Substitutions in a minibinder against a cyanobacterial acyl carrier protein

The target is acyl carrier protein from Cyanophyceae.

Target sequence: MPIIDSVSNTSVSSTDNGHIAPPQEPITAATIQAWLVSYLAEMLEIEPDEVDITLDFNDYGLDSSAAVGITGDLEEWLKQELAPTLLYDYPSVESLAQHLANELKGEA

Starting binder sequence: SPGSFRYYKKLAQLAEMGKKLYKEKPKEFEEFFAKNPKYKKIFDAGKYDVAFALMYFDILDFLKAKQ

Modelled complex:
């Protein structure tokens, strides 16, 4: 039985995708949504599944000061300058993530 | 904390946009301040940039409601 110790040069890792380098997740609407959900959950001290992606940011009690804080951290992550009114113009996780994904596609 | 310069920069941008609206719609701001004493207090203390930046989204909603 050709087995186990043949060792065909496998650079075995303990990850599930040891055949290729671990994928770098591309920045998409889903990735941006996940980032925003995690950010809001931490900031509001709630569980991520309590974040309603369709709820307006103002309905979480976020004022424009908090909104520009999120925008600044988004700029850091996305490496892109963003308008200070971003969260007013796209006032939910869902709408903001879709908008940003569209903007990044246009710049790729 | 990461992004504190970016945070300050964004606040300054909002403050400048708010000052422009204030020059354009001074009566509407006086009505807004009457309904929002927390912002009026900051404004009367001479902290104009802070006041405009904090209230910017609320003043936009107020102006839309007056249409």

All structures, and the effect of each substitution on binding, are computed predictions rather than measurements.

The K10Y/F57H mutant is predicted to engage the target far less strongly than the starting binder, the initial working design. On binder helix 1, K10 forms a salt bridge with target E75, while F57 on helix 4 rests against target S64, A67, T85 and Y88. The mutant cannot be placed reliably, and either substitution could be responsible.

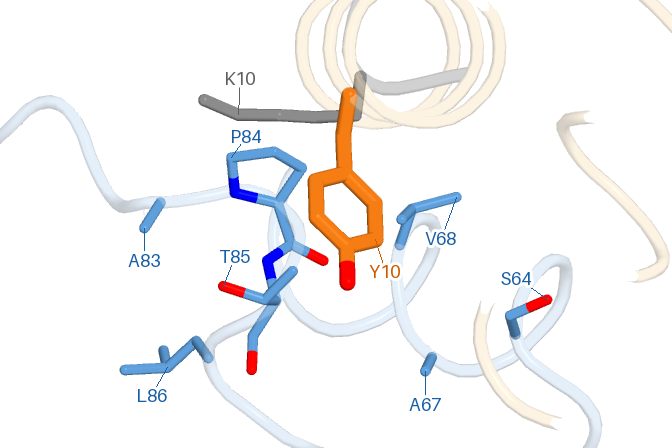
K10Y overlaid on the earlier pose near target V68 and P84, with the old side chain gray, the new one orange and target residues blue. Each close-up shows one of several predicted models, with close polar atoms joined by dashes; a bond that most other predictions lack is treated as absent in the text.

The A53Y/Y56Q mutant is classed as strongly reducing predicted affinity. The backbone of binder A53 hydrogen-bonds to target S64, and binder Y56 lies against target T85. No dependable binding mode remains. Tyrosine may be too bulky at 53, or the ring at 56 may be missed.

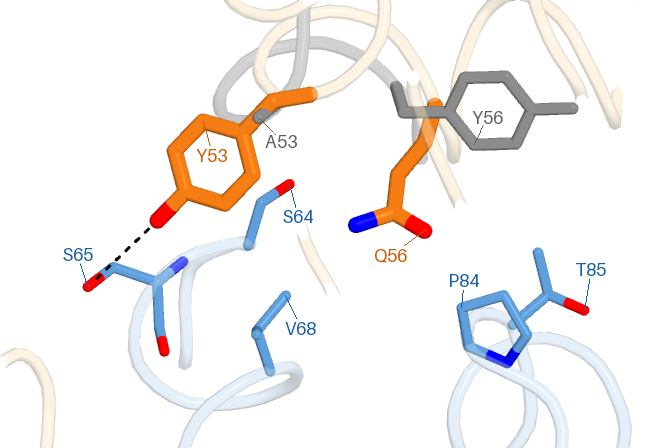
A53Y and Y56Q near target S64, S65 and T85.

P2N with Y56T disfavors modelled binding. Binder P2 sits in a loop without lasting target contact, so suspicion falls on the loss of the ring against target T85. The mutant's placement is too uncertain to confirm this.

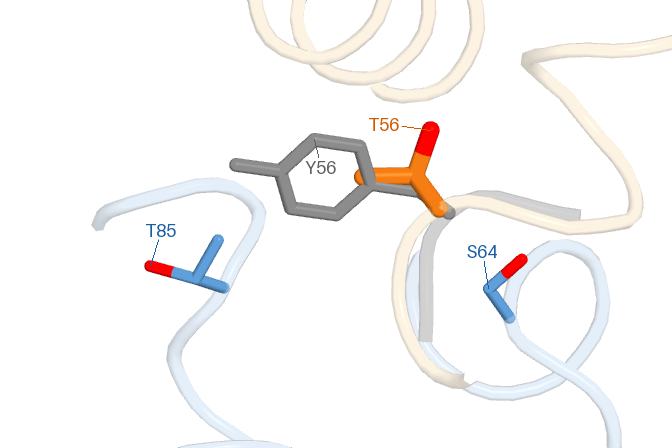
Y56T beside target S64 and T85.

For K10Q/L14T, predicted binding is greatly weakened relative to the working design. Glutamine removes the charge facing target E75, and threonine shortens a nonpolar side chain that meets target S64, V68 and P84. Either change to helix 1 could explain why no convincing complex emerges.

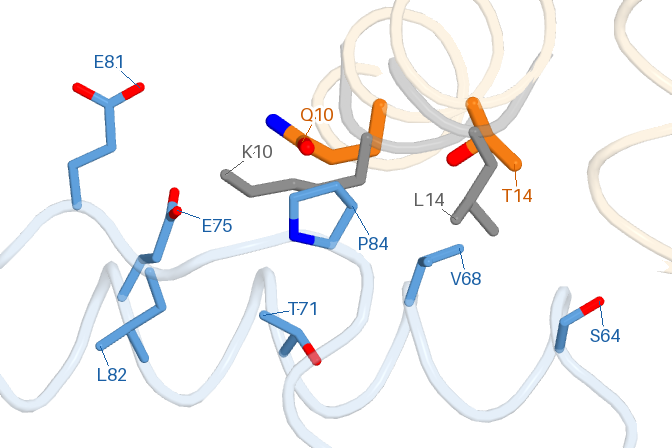
K10Q and L14T overlaid on the earlier pose near target V68, E75 and P84.

The K10I/V50E mutant is predicted to engage the target far more strongly and becomes the working design. Binder position 10 gives up its salt bridge to target E75 and its hydrogen bond to the L82 backbone, and isoleucine nestles among target V68, T71 and P84. Binder K9 takes over the pairing with E75. Branched hydrocarbon plausibly suits this patch, but V50E may contribute, although neither residue at 50 holds a target contact.

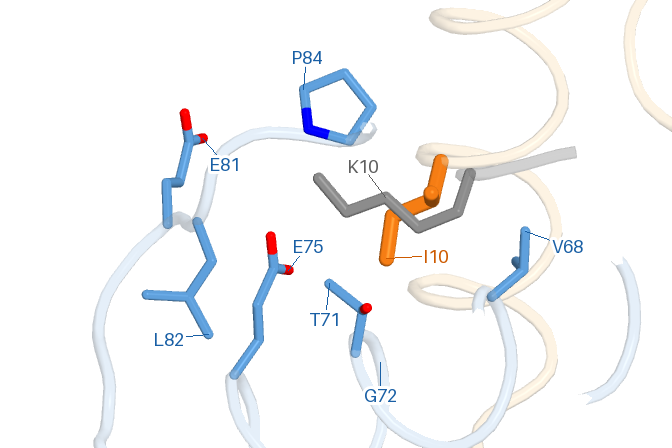
K10I among target V68, T71, E75 and P84.

A53T/L60F falls in the strongly affinity-reducing class of predictions. Binder T53 gains a backbone hydrogen bond to target S64, and F60 reaches target T85 as well as Y88, while binder F57 loses T85. The larger side chains may shift helix 4 unfavorably despite the added contacts.

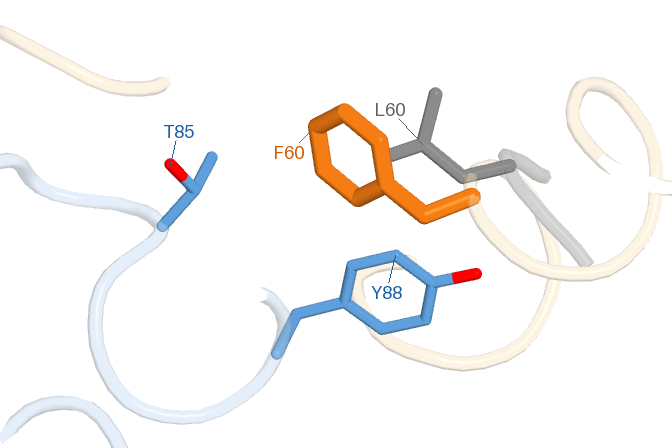
L60F beside target T85 and Y88.

R6Y with A53T is expected to disfavor binding. On helix 1, Y6 still lies against target G72, E75 and E76 but lacks arginine's salt bridge to E75. Binder T53 only grazes the target, and binder Y7 loses its hydrogen bond to target S65. Either loss could matter.

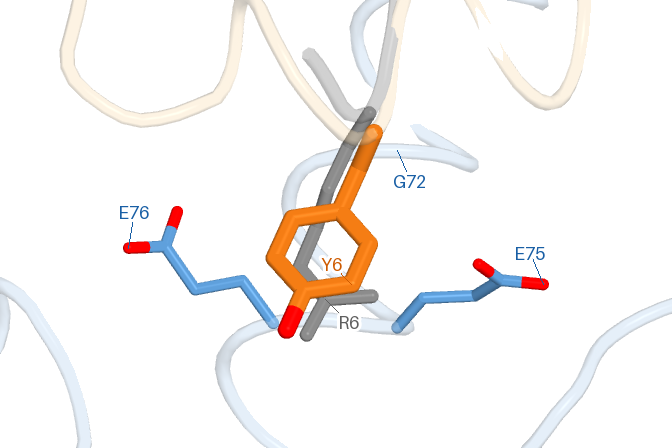
R6Y near target G72, E75 and E76, with the old binder overlaid on the new pose.

With I10K/A53T/L54F, computed binding is much weaker than in the working design. Binder K10 regains target E75 and the L82 backbone as binder K9 loses E75. Binder T53 and F54 both meet target S65. These contacts do not single out a cause.

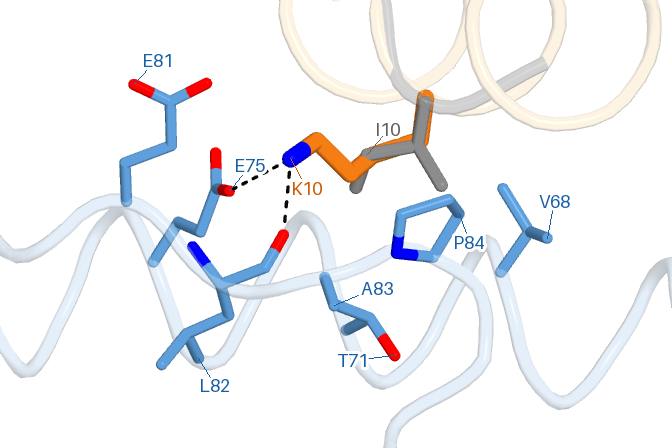
I10K near target V68, E75, L82 and P84.

The R6K/L54Q mutant is predicted to hold the target less strongly than the working design does. Binder K6 pairs with target D73 and E76 but no longer covers G72 and E75, while Q54 keeps the backbone hydrogen bond to target S64. Binder Y7 trades target S65 for D73, and binder L11 leaves target V68, suggesting a less favorable seating of helix 1.

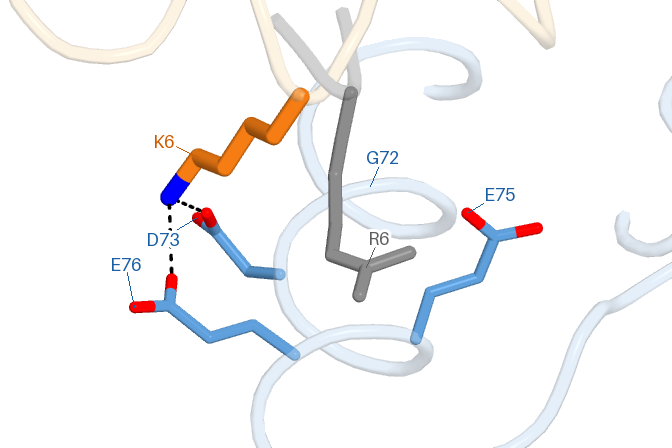
R6K near target G72, D73, E75 and E76.

R6Y/G18A/L54F is classed as enhancing predicted affinity, and all three substitutions enter the working design. Binder Y6 covers target G72, E75 and E76 without a salt bridge, F54 adds packing against target S64 and S65, and A18 makes no lasting contact. Flat rings may suit these small glycine and serine residues, and alanine may steady helix 1, but the effects are not separated.

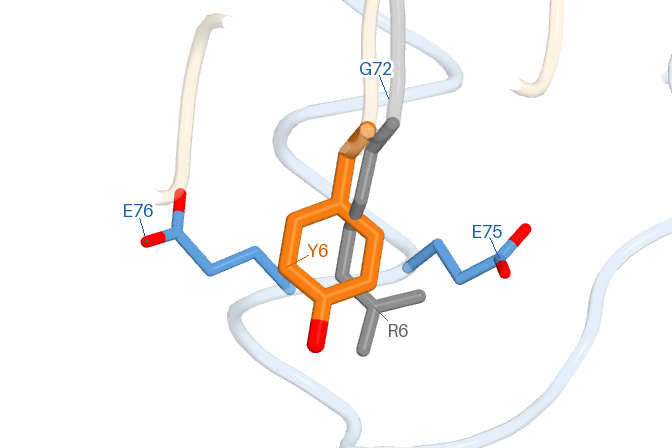
R6Y against target G72, E75 and E76.

Y6R, E28D and F54I together strongly disfavor modelled binding. Binder R6 forms salt bridges with target E75 and E76, and position 28 stays outside the interface. Binder I54 merely brushes target S64, so the lost phenylalanine packing and backbone hydrogen bond are a plausible cause.

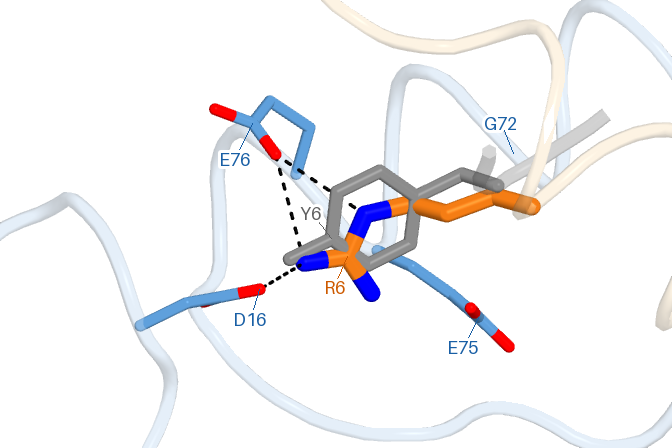
Y6R near target G72, E75 and E76.

For I10K/A53T, the prediction is weaker binding than in the working design. Binder K10 leaves target V68 but bonds with target E75, E81 and the L82 backbone, while position 53 has no persistent contact before or after. The contacts offer no clear explanation, though A53T again accompanies a decline.

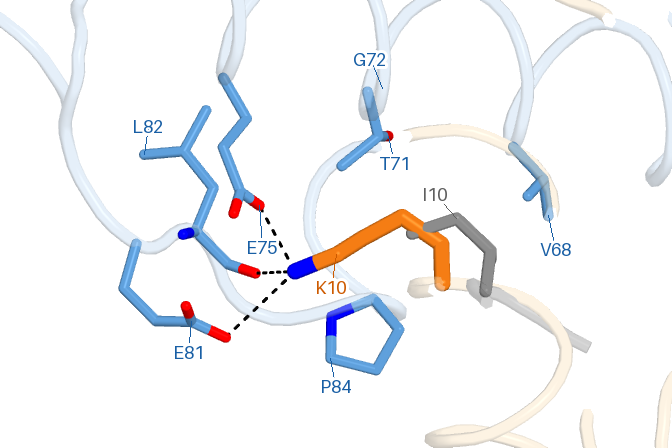
I10K near target V68, E75 and E81, with the old binder overlaid on the new pose.

The G3K/K9E mutant is expected to engage the target far less strongly, and has no reliable placement. Binder G3 only skims target D73 and E76, whereas K9 pairs with target E75 and E81. A glutamate facing those acids is probably repelled, although G3K may share the blame.

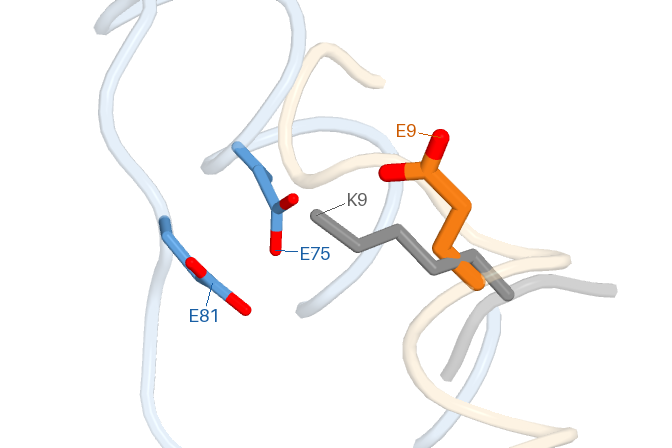
K9E overlaid on the earlier pose near target E75 and E81.

K9Y/I10S/L60F is classed as sharply reducing computed affinity. It removes the charge facing target E75 and E81, strips hydrocarbon from beside target V68, T71 and P84, and enlarges the residue next to target Y88. Without a trustworthy complex, the loss cannot be apportioned.

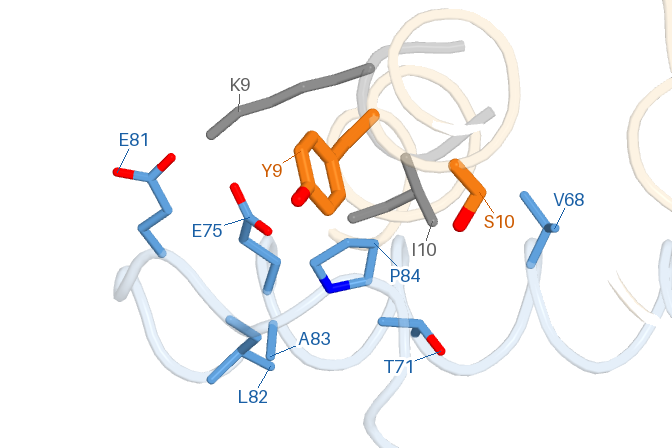
I10S and K9Y overlaid on the earlier pose near target V68, E75, E81 and P84.

A34K with A53T is predicted to disfavor binding heavily. Binder position 34, on helix 2, stays off the target, while T53 now meets target S64 and binder E50 meets target S65. Threonine's branched side chain, less suited to helices than alanine's, may disturb helix 4, though an indirect effect of K34 is possible.

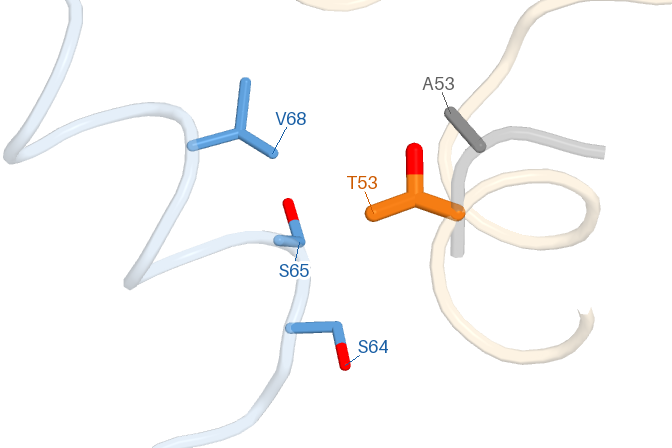
A53T near target S64, S65 and V68.

With I10K/F33W, predicted binding is about unchanged, and the working design stays. Binder W33 has no lasting target contact. Binder K10 exchanges packing on target V68 for bonds to target E75, E81 and the L82 backbone. This looks like an even trade, which points toward A53T as the liability in I10K/A53T.

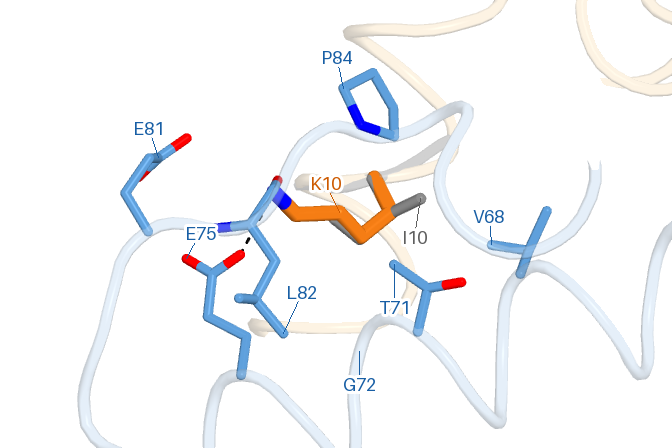
I10K near target V68, E75, E81 and L82.

The I10K/A45S mutant is predicted to engage the target more strongly and becomes the working design. Here binder K10 keeps target V68, T71 and P84 while bonding to target E75, E81 and the L82 backbone. Binder Y7, F57 and K64 gain packing on target S65, V68 and Y88, respectively. S45, on binder helix 3, is outside the interface but may help indirectly, since the other I10K mutants show no gain.

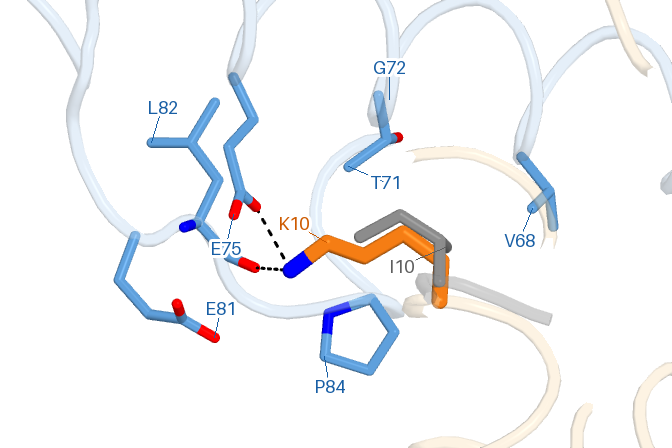
I10K among target V68, T71, E75, E81 and P84.

K47I/A53T is classed as reducing predicted affinity. Binder loop position 47 stays clear of the target. Binder T53 again meets target S64 and E50 meets target S65, while binder Y7 and K64 lose their packing on target S65 and Y88. Threonine is again the likelier cause.

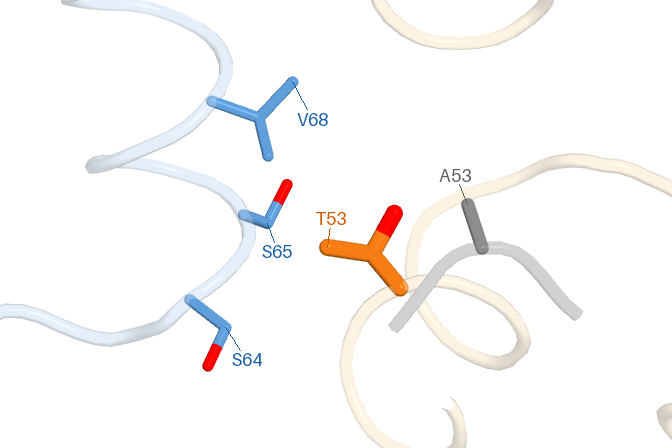
A53T beside target S64, S65 and V68.

The best design overall is the working design reached with I10K/A45S. It differs from the start by R6Y, G18A, A45S, V50E and L54F, and its predicted binding is far better, with a confidently modelled interface.

Final binder sequence: SPGSFYYYKKLAQLAEMAKKLYKEKPKEFEEFFAKNPKYKKIFDSGKYDEAFAFMYFDILDFLKAKQ

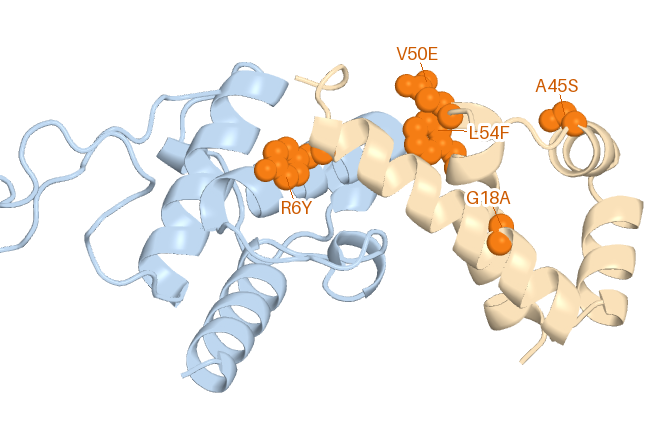
The final complex, with the target pale blue, the binder pale orange and side chains that differ from the start as orange spheres.

The predictions favor an interface carried by binder helices 1 and 4. On helix 1, they favor Y6 over target G72, Y7 against target S65 and V68, and a positive charge at 9 facing target E75 and E81. Position 10 appears to need an aliphatic stretch against target T71 and P84, which both isoleucine and lysine supply. Binder Q13, L14 and M17 also gather around that proline.

On helix 4, they favor aromatic residues at 54, 56 and 57 across target S64, S65, V68 and T85, with binder F57, L60, D61 and K64 around target Y88. Binder A18, S45 and E50 accompany gains without lasting contacts, so their own value is uncertain.

The most consistent advice is to keep alanine at binder position 53, since every mutant that enlarges it has weaker predicted binding. The predictions also argue against an acid at 9, shorter polar residues at 10 or 14, replacing Y56 or F57, and phenylalanine at 60, although each is tested only alongside other substitutions.